Q: The target is DNA-directed RNA polymerase subunit beta, possibly one domain of it, and the binder is a nanobody.
Target sequence: MPEHHRPIRRPTRSFDNIVGSHDPAEETRIAHATASALLTRVRADDSGESADRLVAFTAEHGIDEIAELWSKAPSRTLPGALWRLYVLQLAIHGDPQTAALLYERGRVELASADAVVAGAPVPADPDELVVLIDAILHGAFRGDFAVALDRAAAFCRVQASGATHVADDYEATEPQRASELTTRALRLSSYAQDLSASAVLWRIDGLV
Starting nanobody: EVQLVESGGGLVQAGGSLRLSCVASGITFDLLLMAWYRQPPGNERDWVATILGDFGFYADSVKGRFTVSRDNAKNTLYLQMNSLEPEDTATYYCWDVLSDIWGQGTLVTVSS
Everything said here about structure and effect is computed, from predicted complexes judged at the binding interface, and none of it is measured. Counting residues straight along each chain, what does p.Asp30Asn/p.Leu52Ile/p.Asp54Glu/p.Phe57Ile do, with one change in CDR1 and three in CDR2?

A: This design is far inferior to the starting one by the score, so the start remains the incumbent. In the incumbent, binder Leu52 lies against the target's Thr34, Leu38 and Ile66, and binder Phe57 covers Glu65 and Ile66. Asp30 only grazes the target's Arg41, and Asp54 has no lasting contact. With all four changed, the prediction no longer settles on one way of docking. Ile57 is smaller than phenylalanine and not aromatic, which may weaken the hold on Ile66, but the four changes cannot be told apart.

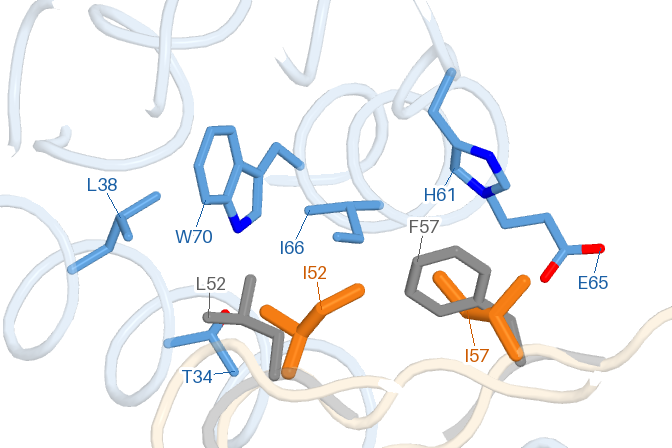
Close-up of p.Leu52Ile and p.Phe57Ile laid onto the earlier pose, with the old side chains gray, the new ones orange and target residues including Thr34, Leu38, Glu65 and Ile66 blue. In every panel, a dashed line is a polar contact in that particular model; a bond that most other predictions lack is treated as absent in the text.

Q: Next, on the starting design, p.Asp100Gly in CDR3?

A: It outperforms the start in silico and becomes the incumbent. Asp100 rests against the target's Arg53, whereas Gly100 hardly meets it. The pose shifts, and the backbone of the neighbouring binder residue, Ser99, now hydrogen-bonds to Arg53. Size may be the reason: with no side chain at 100, the loop may have more room to approach. One new feature looks unhelpful, as binder Asp60 sits near the target's Glu65, both negative.

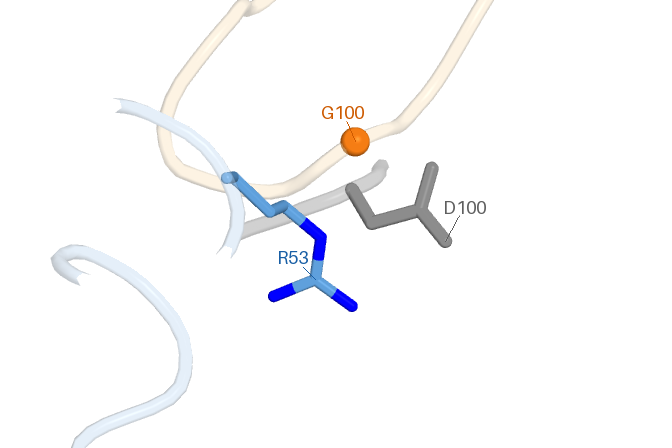
Close-up of p.Asp100Gly beside the target's Arg53.

Q: Keeping Gly100, what about p.Gly53Ser/p.Ser99Asp, one change in CDR2 and one in CDR3?

A: Predicted binding is stronger again, and this design replaces the incumbent. Asp99 gives up the backbone hydrogen bond to Arg53 and forms a salt bridge with the target's Arg41. Ser53 makes only a glancing contact with Ala37, where Gly53 had no lasting one. Elsewhere, binder Phe29 adds contacts with Ala44 and Asp45, and the backbone of binder Leu98 bonds to Ser50. Opposite charges at Asp99 and Arg41 are a plausible source of the gain, though the pair was changed together.

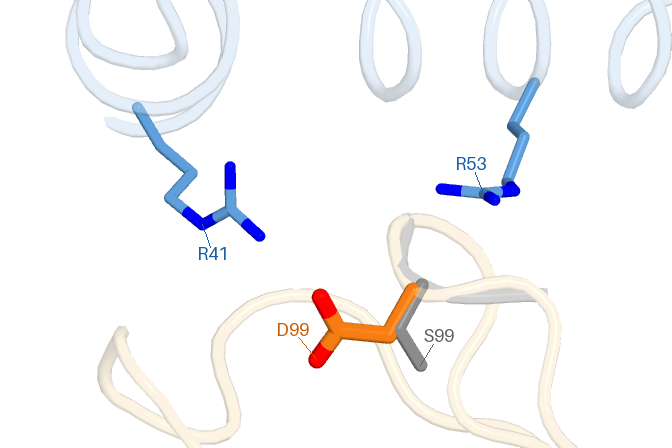
Close-up of p.Ser99Asp with the target's Arg41 and Arg53.

Q: On that incumbent, p.Phe55Tyr/p.Tyr58Ser, both in CDR2?

A: The two designs come out level, so the incumbent is kept. Tyr55 holds the contacts Phe55 had with the target's Ile30 and Thr34 and adds Ile18. Ser58 brushes Asp16 as well as Glu65, which Tyr58 already touched lightly. Binder Thr50 also reaches the target's Phe57, but binder Phe29 loses Arg41, Ala44 and Asp45. Perhaps these gains and losses cancel.

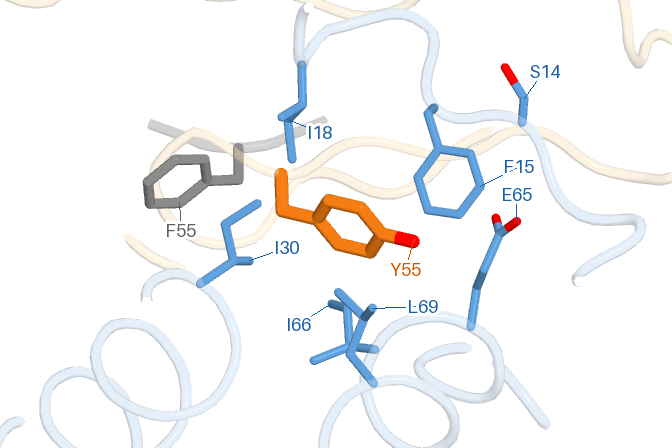
Close-up of p.Phe55Tyr near the target's Ile18, Ile30 and Ile66.

Q: And p.Phe57Leu, alone in CDR2?

A: It is predicted to be severely damaging, and the incumbent stands. Phe57 spans the target's Glu65, Ile66 and Leu69; Leu57 keeps the first two and loses Leu69. Binder Phe29 also drops Ala44 and Asp45, and binder Tyr37 loses a hydrogen bond to Glu60. Leucine is greasy too, so the likely shortfall is the size and flat aromatic face of phenylalanine.

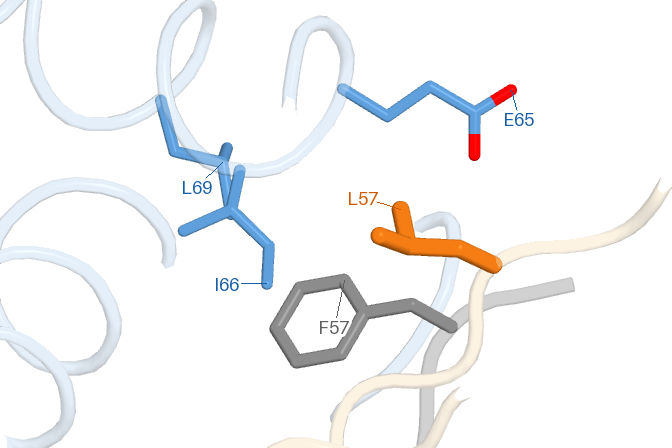
Close-up of p.Phe57Leu with the target's Glu65, Ile66 and Leu69.

Q: What follows from p.Asp30Ser in CDR1?

A: This design is inferior by the score and is not carried forward. Both Asp30 and Ser30 touch the target's Arg41 only lightly, so the direct contact hardly changes. What disappears is nearby: binder Phe29 no longer meets Arg41, Ala44 or Asp45. Serine is neutral, so losing a negative charge close to a positive arginine may contribute.

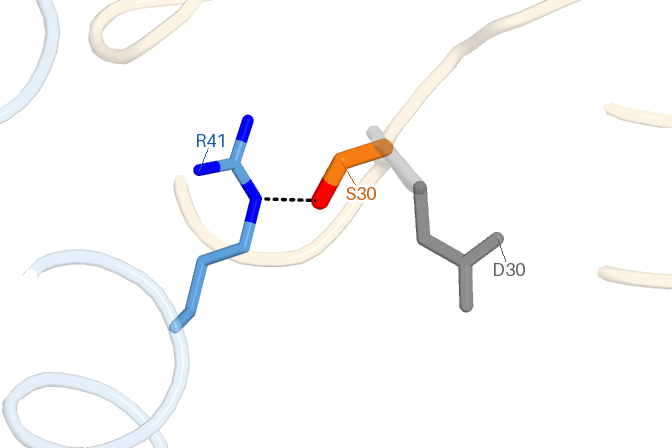
Close-up of p.Asp30Ser beside the target's Arg41.

Q: Then p.Leu32Tyr/p.Gly100Asp, in CDR1 and CDR3?

A: It underperforms the incumbent in silico by a wide margin. Leu32 sits on the target's Ala37, Leu38 and Arg41, while Tyr32 keeps only Arg41. Asp100 regains its packing on Arg53 and adds a salt bridge. The pose shifts, binder Phe57 picks up Thr34, and binder Phe29 loses all three of its partners. Tyrosine's bulk may fit poorly beside Ala37 and Leu38, but this design cannot separate the two changes.

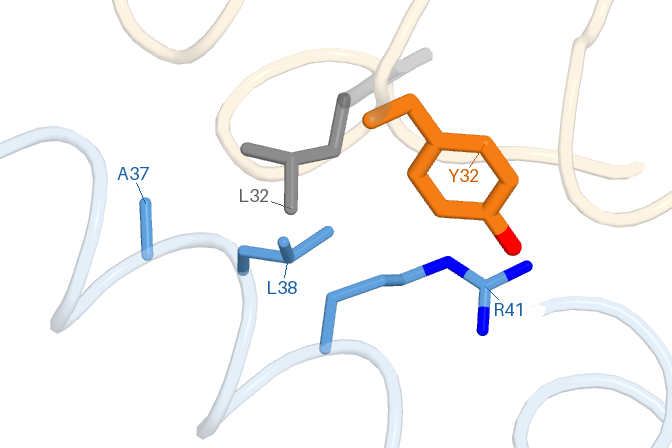
Close-up of p.Leu32Tyr with the target's Ala37, Leu38 and Arg41.

Q: Does p.Gly100Glu, by itself in CDR3, fare differently?

A: Predicted binding is weaker than the incumbent's, so Gly100 stays. Glu100 does what its charge suggests, packing on the target's Arg53 and forming a salt bridge where glycine barely made contact. The one recorded loss is binder Trp95's contact with Glu60. The contacts alone don't explain the result; a side chain of any size may simply cost this loop more than the new bridge returns.

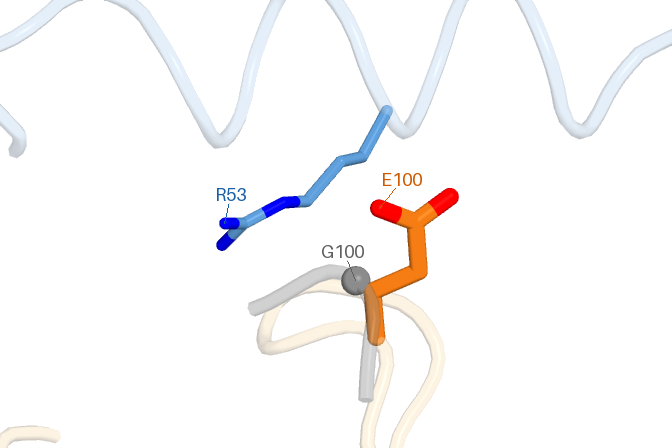
Close-up of p.Gly100Glu beside the target's Arg53.

Q: What about p.Leu52Arg in CDR2?

A: It is far inferior by the score, and the incumbent is unchanged. Leu52 nestles against Thr34, Leu38 and Ile66 of the target. With Arg52, no docking arrangement is predicted with confidence. A positive charge is a poor match for a largely greasy patch, which probably accounts for much of the damage.

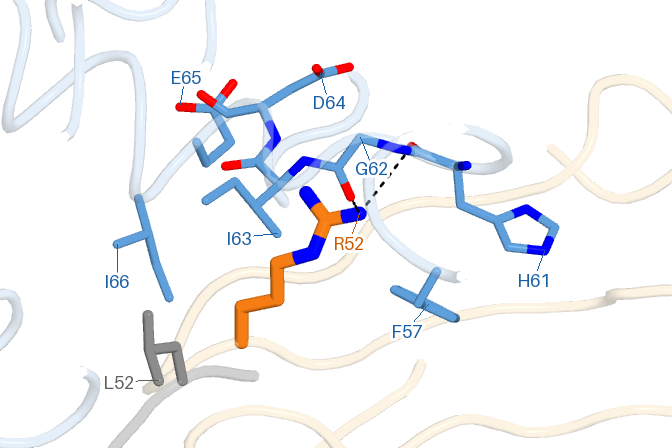
Close-up of p.Leu52Arg near the target's Phe57, His61, Glu65 and Ile66.

Q: And the milder p.Leu52Met at the same place?

A: Even this is predicted to be badly damaging, and Leu52 is retained. Met52 still touches Thr34, Leu38 and Ile66, so the local list is identical. The pose nevertheless shifts, and binder Phe29 loses Arg41, Ala44 and Asp45. Methionine is greasy but longer and unbranched, so shape may matter here; the contacts don't account for so large a drop.

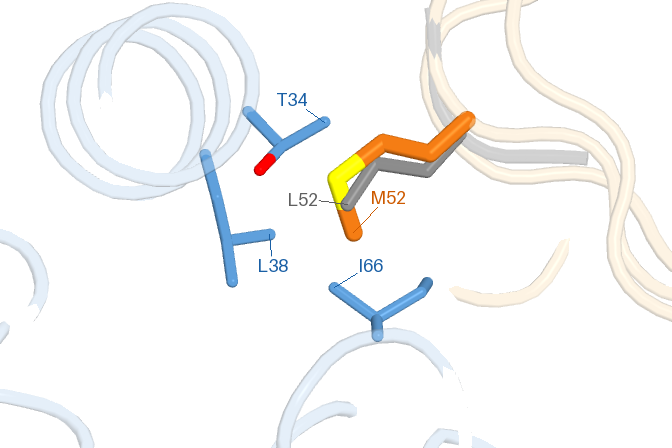
Close-up of p.Leu52Met with the target's Thr34, Leu38 and Ile66.

Q: How does p.Tyr58His, at the end of CDR2, compare?

A: The incumbent remains superior by the score. Tyr58 only skims the target's Glu65, whereas His58 packs on Asp16 and hydrogen-bonds to it. That local gain comes with a shifted pose in which binder Phe29 no longer reaches Arg41, Ala44 or Asp45. A polar contact at the rim may not repay what is lost elsewhere.

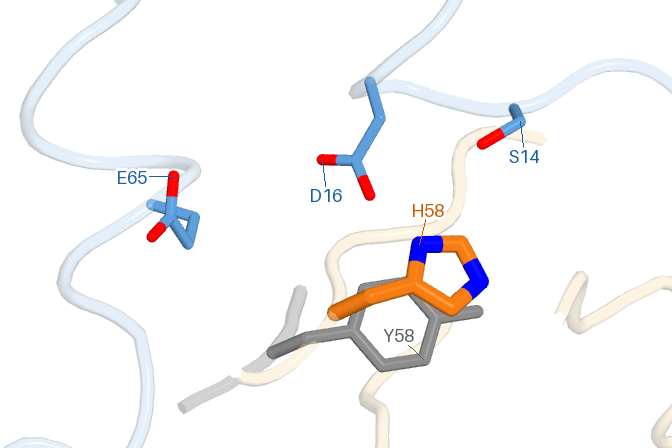
Close-up of p.Tyr58His with the target's Ser14, Asp16 and Glu65.

Q: Now p.Gly56Asp/p.Trp95Tyr, in CDR2 and CDR3?

A: Predicted binding is weaker, and neither change is kept. Trp95 packs on the target's Phe57 and Glu60; Tyr95 has no lasting contact. Gly56 lightly touches Val19, while Asp56 lightly touches Glu65. The pose shifts and binder Phe29 loses its three contacts. Tyrosine's smaller ring may fail to reach Phe57, though the share due to Asp56 is unknown.

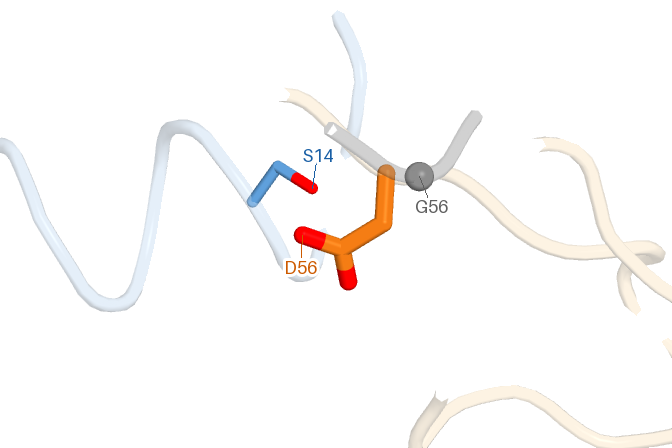
Close-up of p.Gly56Asp near the target's Ser14.

Q: What of p.Leu52Arg/p.Phe57Leu/p.Tyr58Val/p.Gly100Arg, three changes in CDR2 and one in CDR3?

A: This design is far inferior by the score, and the incumbent holds. The binder is now placed on another part of the target. There Arg52 packs on Thr164, Ala167, Asp168 and Thr182, with salt bridges to Asp168 and Glu171 and a hydrogen bond to Thr182. Leu57 also packs on Thr182, and Val58 has no lasting contact. Arg100 packs on Arg157, Ser189 and Gln193, and its backbone bonds to Gln193. Its closeness to Arg157, another positive charge, is probably unfavourable, but the four changes can't be ranked.

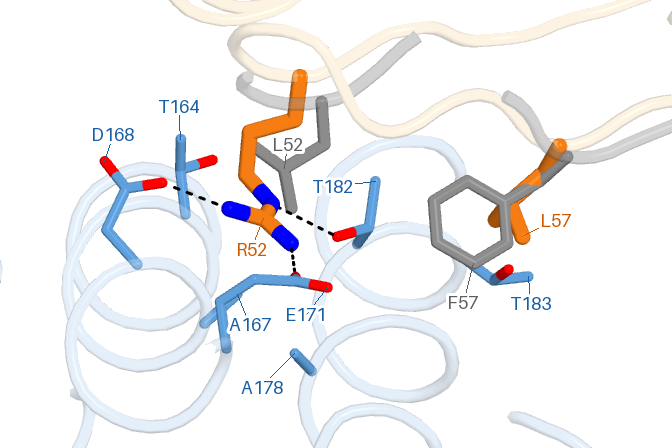
Close-up of p.Leu52Arg and p.Phe57Leu, the old binder laid onto the new pose, with the target's Thr164, Asp168, Glu171 and Thr182.

Q: Returning to CDR3, what does p.Asp99Ser do?

A: It is predicted to be severely damaging, so Asp99 stays. The salt bridge to the target's Arg41 goes, and the backbone of Ser99 bonds to Arg53 instead. Binder Phe29 again loses Arg41, Ala44 and Asp45. Since this is a single change, it ties much of the incumbent's predicted strength to Asp99, most likely through its charge opposite Arg41.

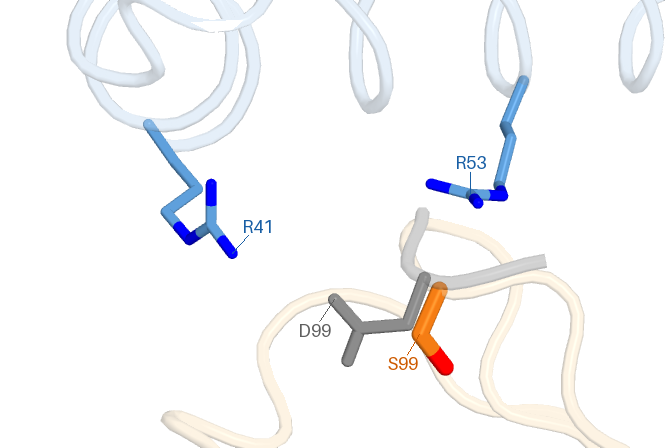
Close-up of p.Asp99Ser with the target's Arg41 and Arg53.

Q: And p.Asp30Trp/p.Phe57Arg, in CDR1 and CDR2?

A: The pair underperforms in silico, leaving the incumbent in place. Arg57 packs on the target's Glu65, forms a salt bridge with it and hydrogen-bonds to the backbone of His61, but gives up Ile66 and Leu69. Binder Phe55 takes over those two, and binder Thr50 gains Phe57. Trp30 still only grazes Arg41. Meanwhile binder Phe29 loses Ala44 and Asp45, and binder Leu32 loses Arg41. Arginine suits Glu65 but not the greasy neighbours, a possible reason, with Trp30's part unresolved.

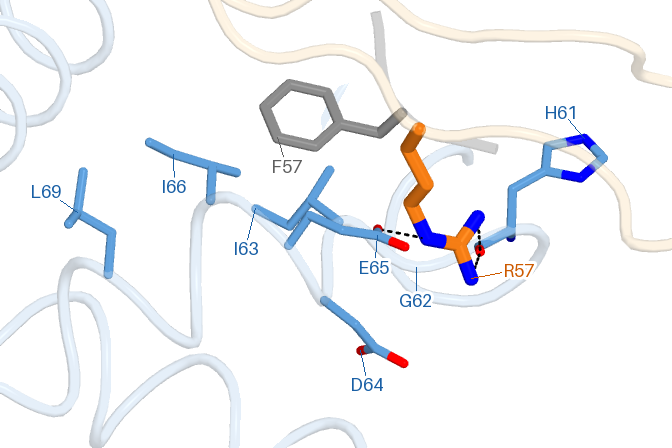
Close-up of p.Phe57Arg with the target's His61, Glu65, Ile66 and Leu69.

Q: What about p.Leu32Val/p.Thr50Leu/p.Phe55Tyr/p.Val97Ile, spread over all three CDRs?

A: This design is superior by the score and becomes the incumbent. Thr50 hydrogen-bonds to the backbone of the target's Gly62; Leu50 instead packs on Phe57 and Ile66. Val32 keeps Ala37 and Arg41 but not Leu38, Tyr55 retains Ile30 and Thr34, and Ile97 still packs on Phe57. As the pose shifts, the backbone of binder Asp30 bonds to Arg41, binder Tyr37 trades a hydrogen bond to Glu60 for one to His61, and binder Trp95 gains His61. Binder Leu33 loses Phe57 and binder Trp47 loses His61. More greasy contact from Leu50 may help, but credit belongs to the four together.

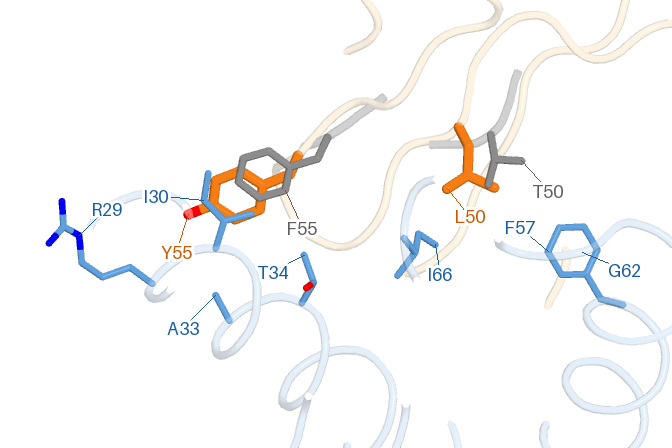
Close-up of p.Thr50Leu and p.Phe55Tyr with the target's Ile30, Thr34, Phe57 and Ile66.

Q: Which design is best overall?

A: The last one, which is predicted to be far superior to the start. It carries p.Leu32Val/p.Thr50Leu/p.Gly53Ser/p.Phe55Tyr/p.Val97Ile/p.Ser99Asp/p.Asp100Gly.
Final sequence: EVQLVESGGGLVQAGGSLRLSCVASGITFDLVLMAWYRQPPGNERDWVALILSDYGFYADSVKGRFTVSRDNAKNTLYLQMNSLEPEDTATYYCWDILDGIWGQGTLVTVSS

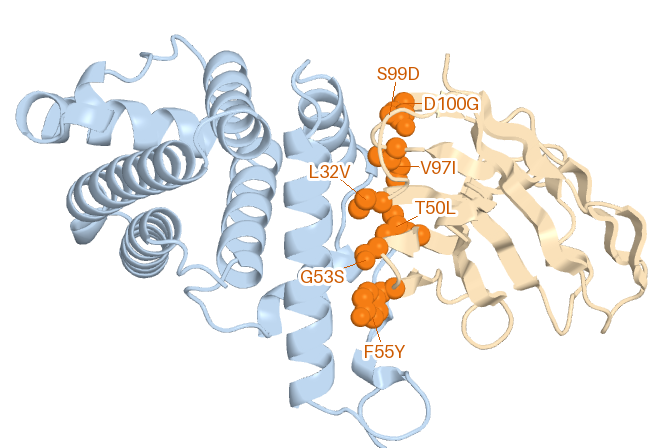
The whole final complex, target pale blue and binder pale orange, with the side chains that differ from the start as orange spheres.

Q: So what does this target want from a binder?

A: The predictions favor a greasy core flanked by negative charge. At binder 52, leucine is preferred against Thr34, Leu38 and Ile66; methionine and arginine both fare far worse alone. At 57, phenylalanine is favored over Glu65, Ile66 and Leu69, since leucine alone is costly and designs with isoleucine or arginine there also fall behind. Tryptophan at 95 and greasy residues at 50 and 97 face the target's Phe57, though those positions were only tested alongside others.

Near Arg41, the predictions favor aspartate at 99, and aspartate at 30 over serine. Glycine suits 100, even though acids there can bridge to Arg53. Valine at 32 and tyrosine at 55 appear in the best design, without separate proof of their worth.

What to avoid, then, is charge in the greasy core, trimming Phe57, and adding a side chain at 100 just to win a salt bridge. A new polar contact is no guarantee either, as His58 shows. Binder Phe29's contacts with Arg41, Ala44 and Asp45 vanish in many weaker designs, but also in one that ties, so they are a clue, not a rule.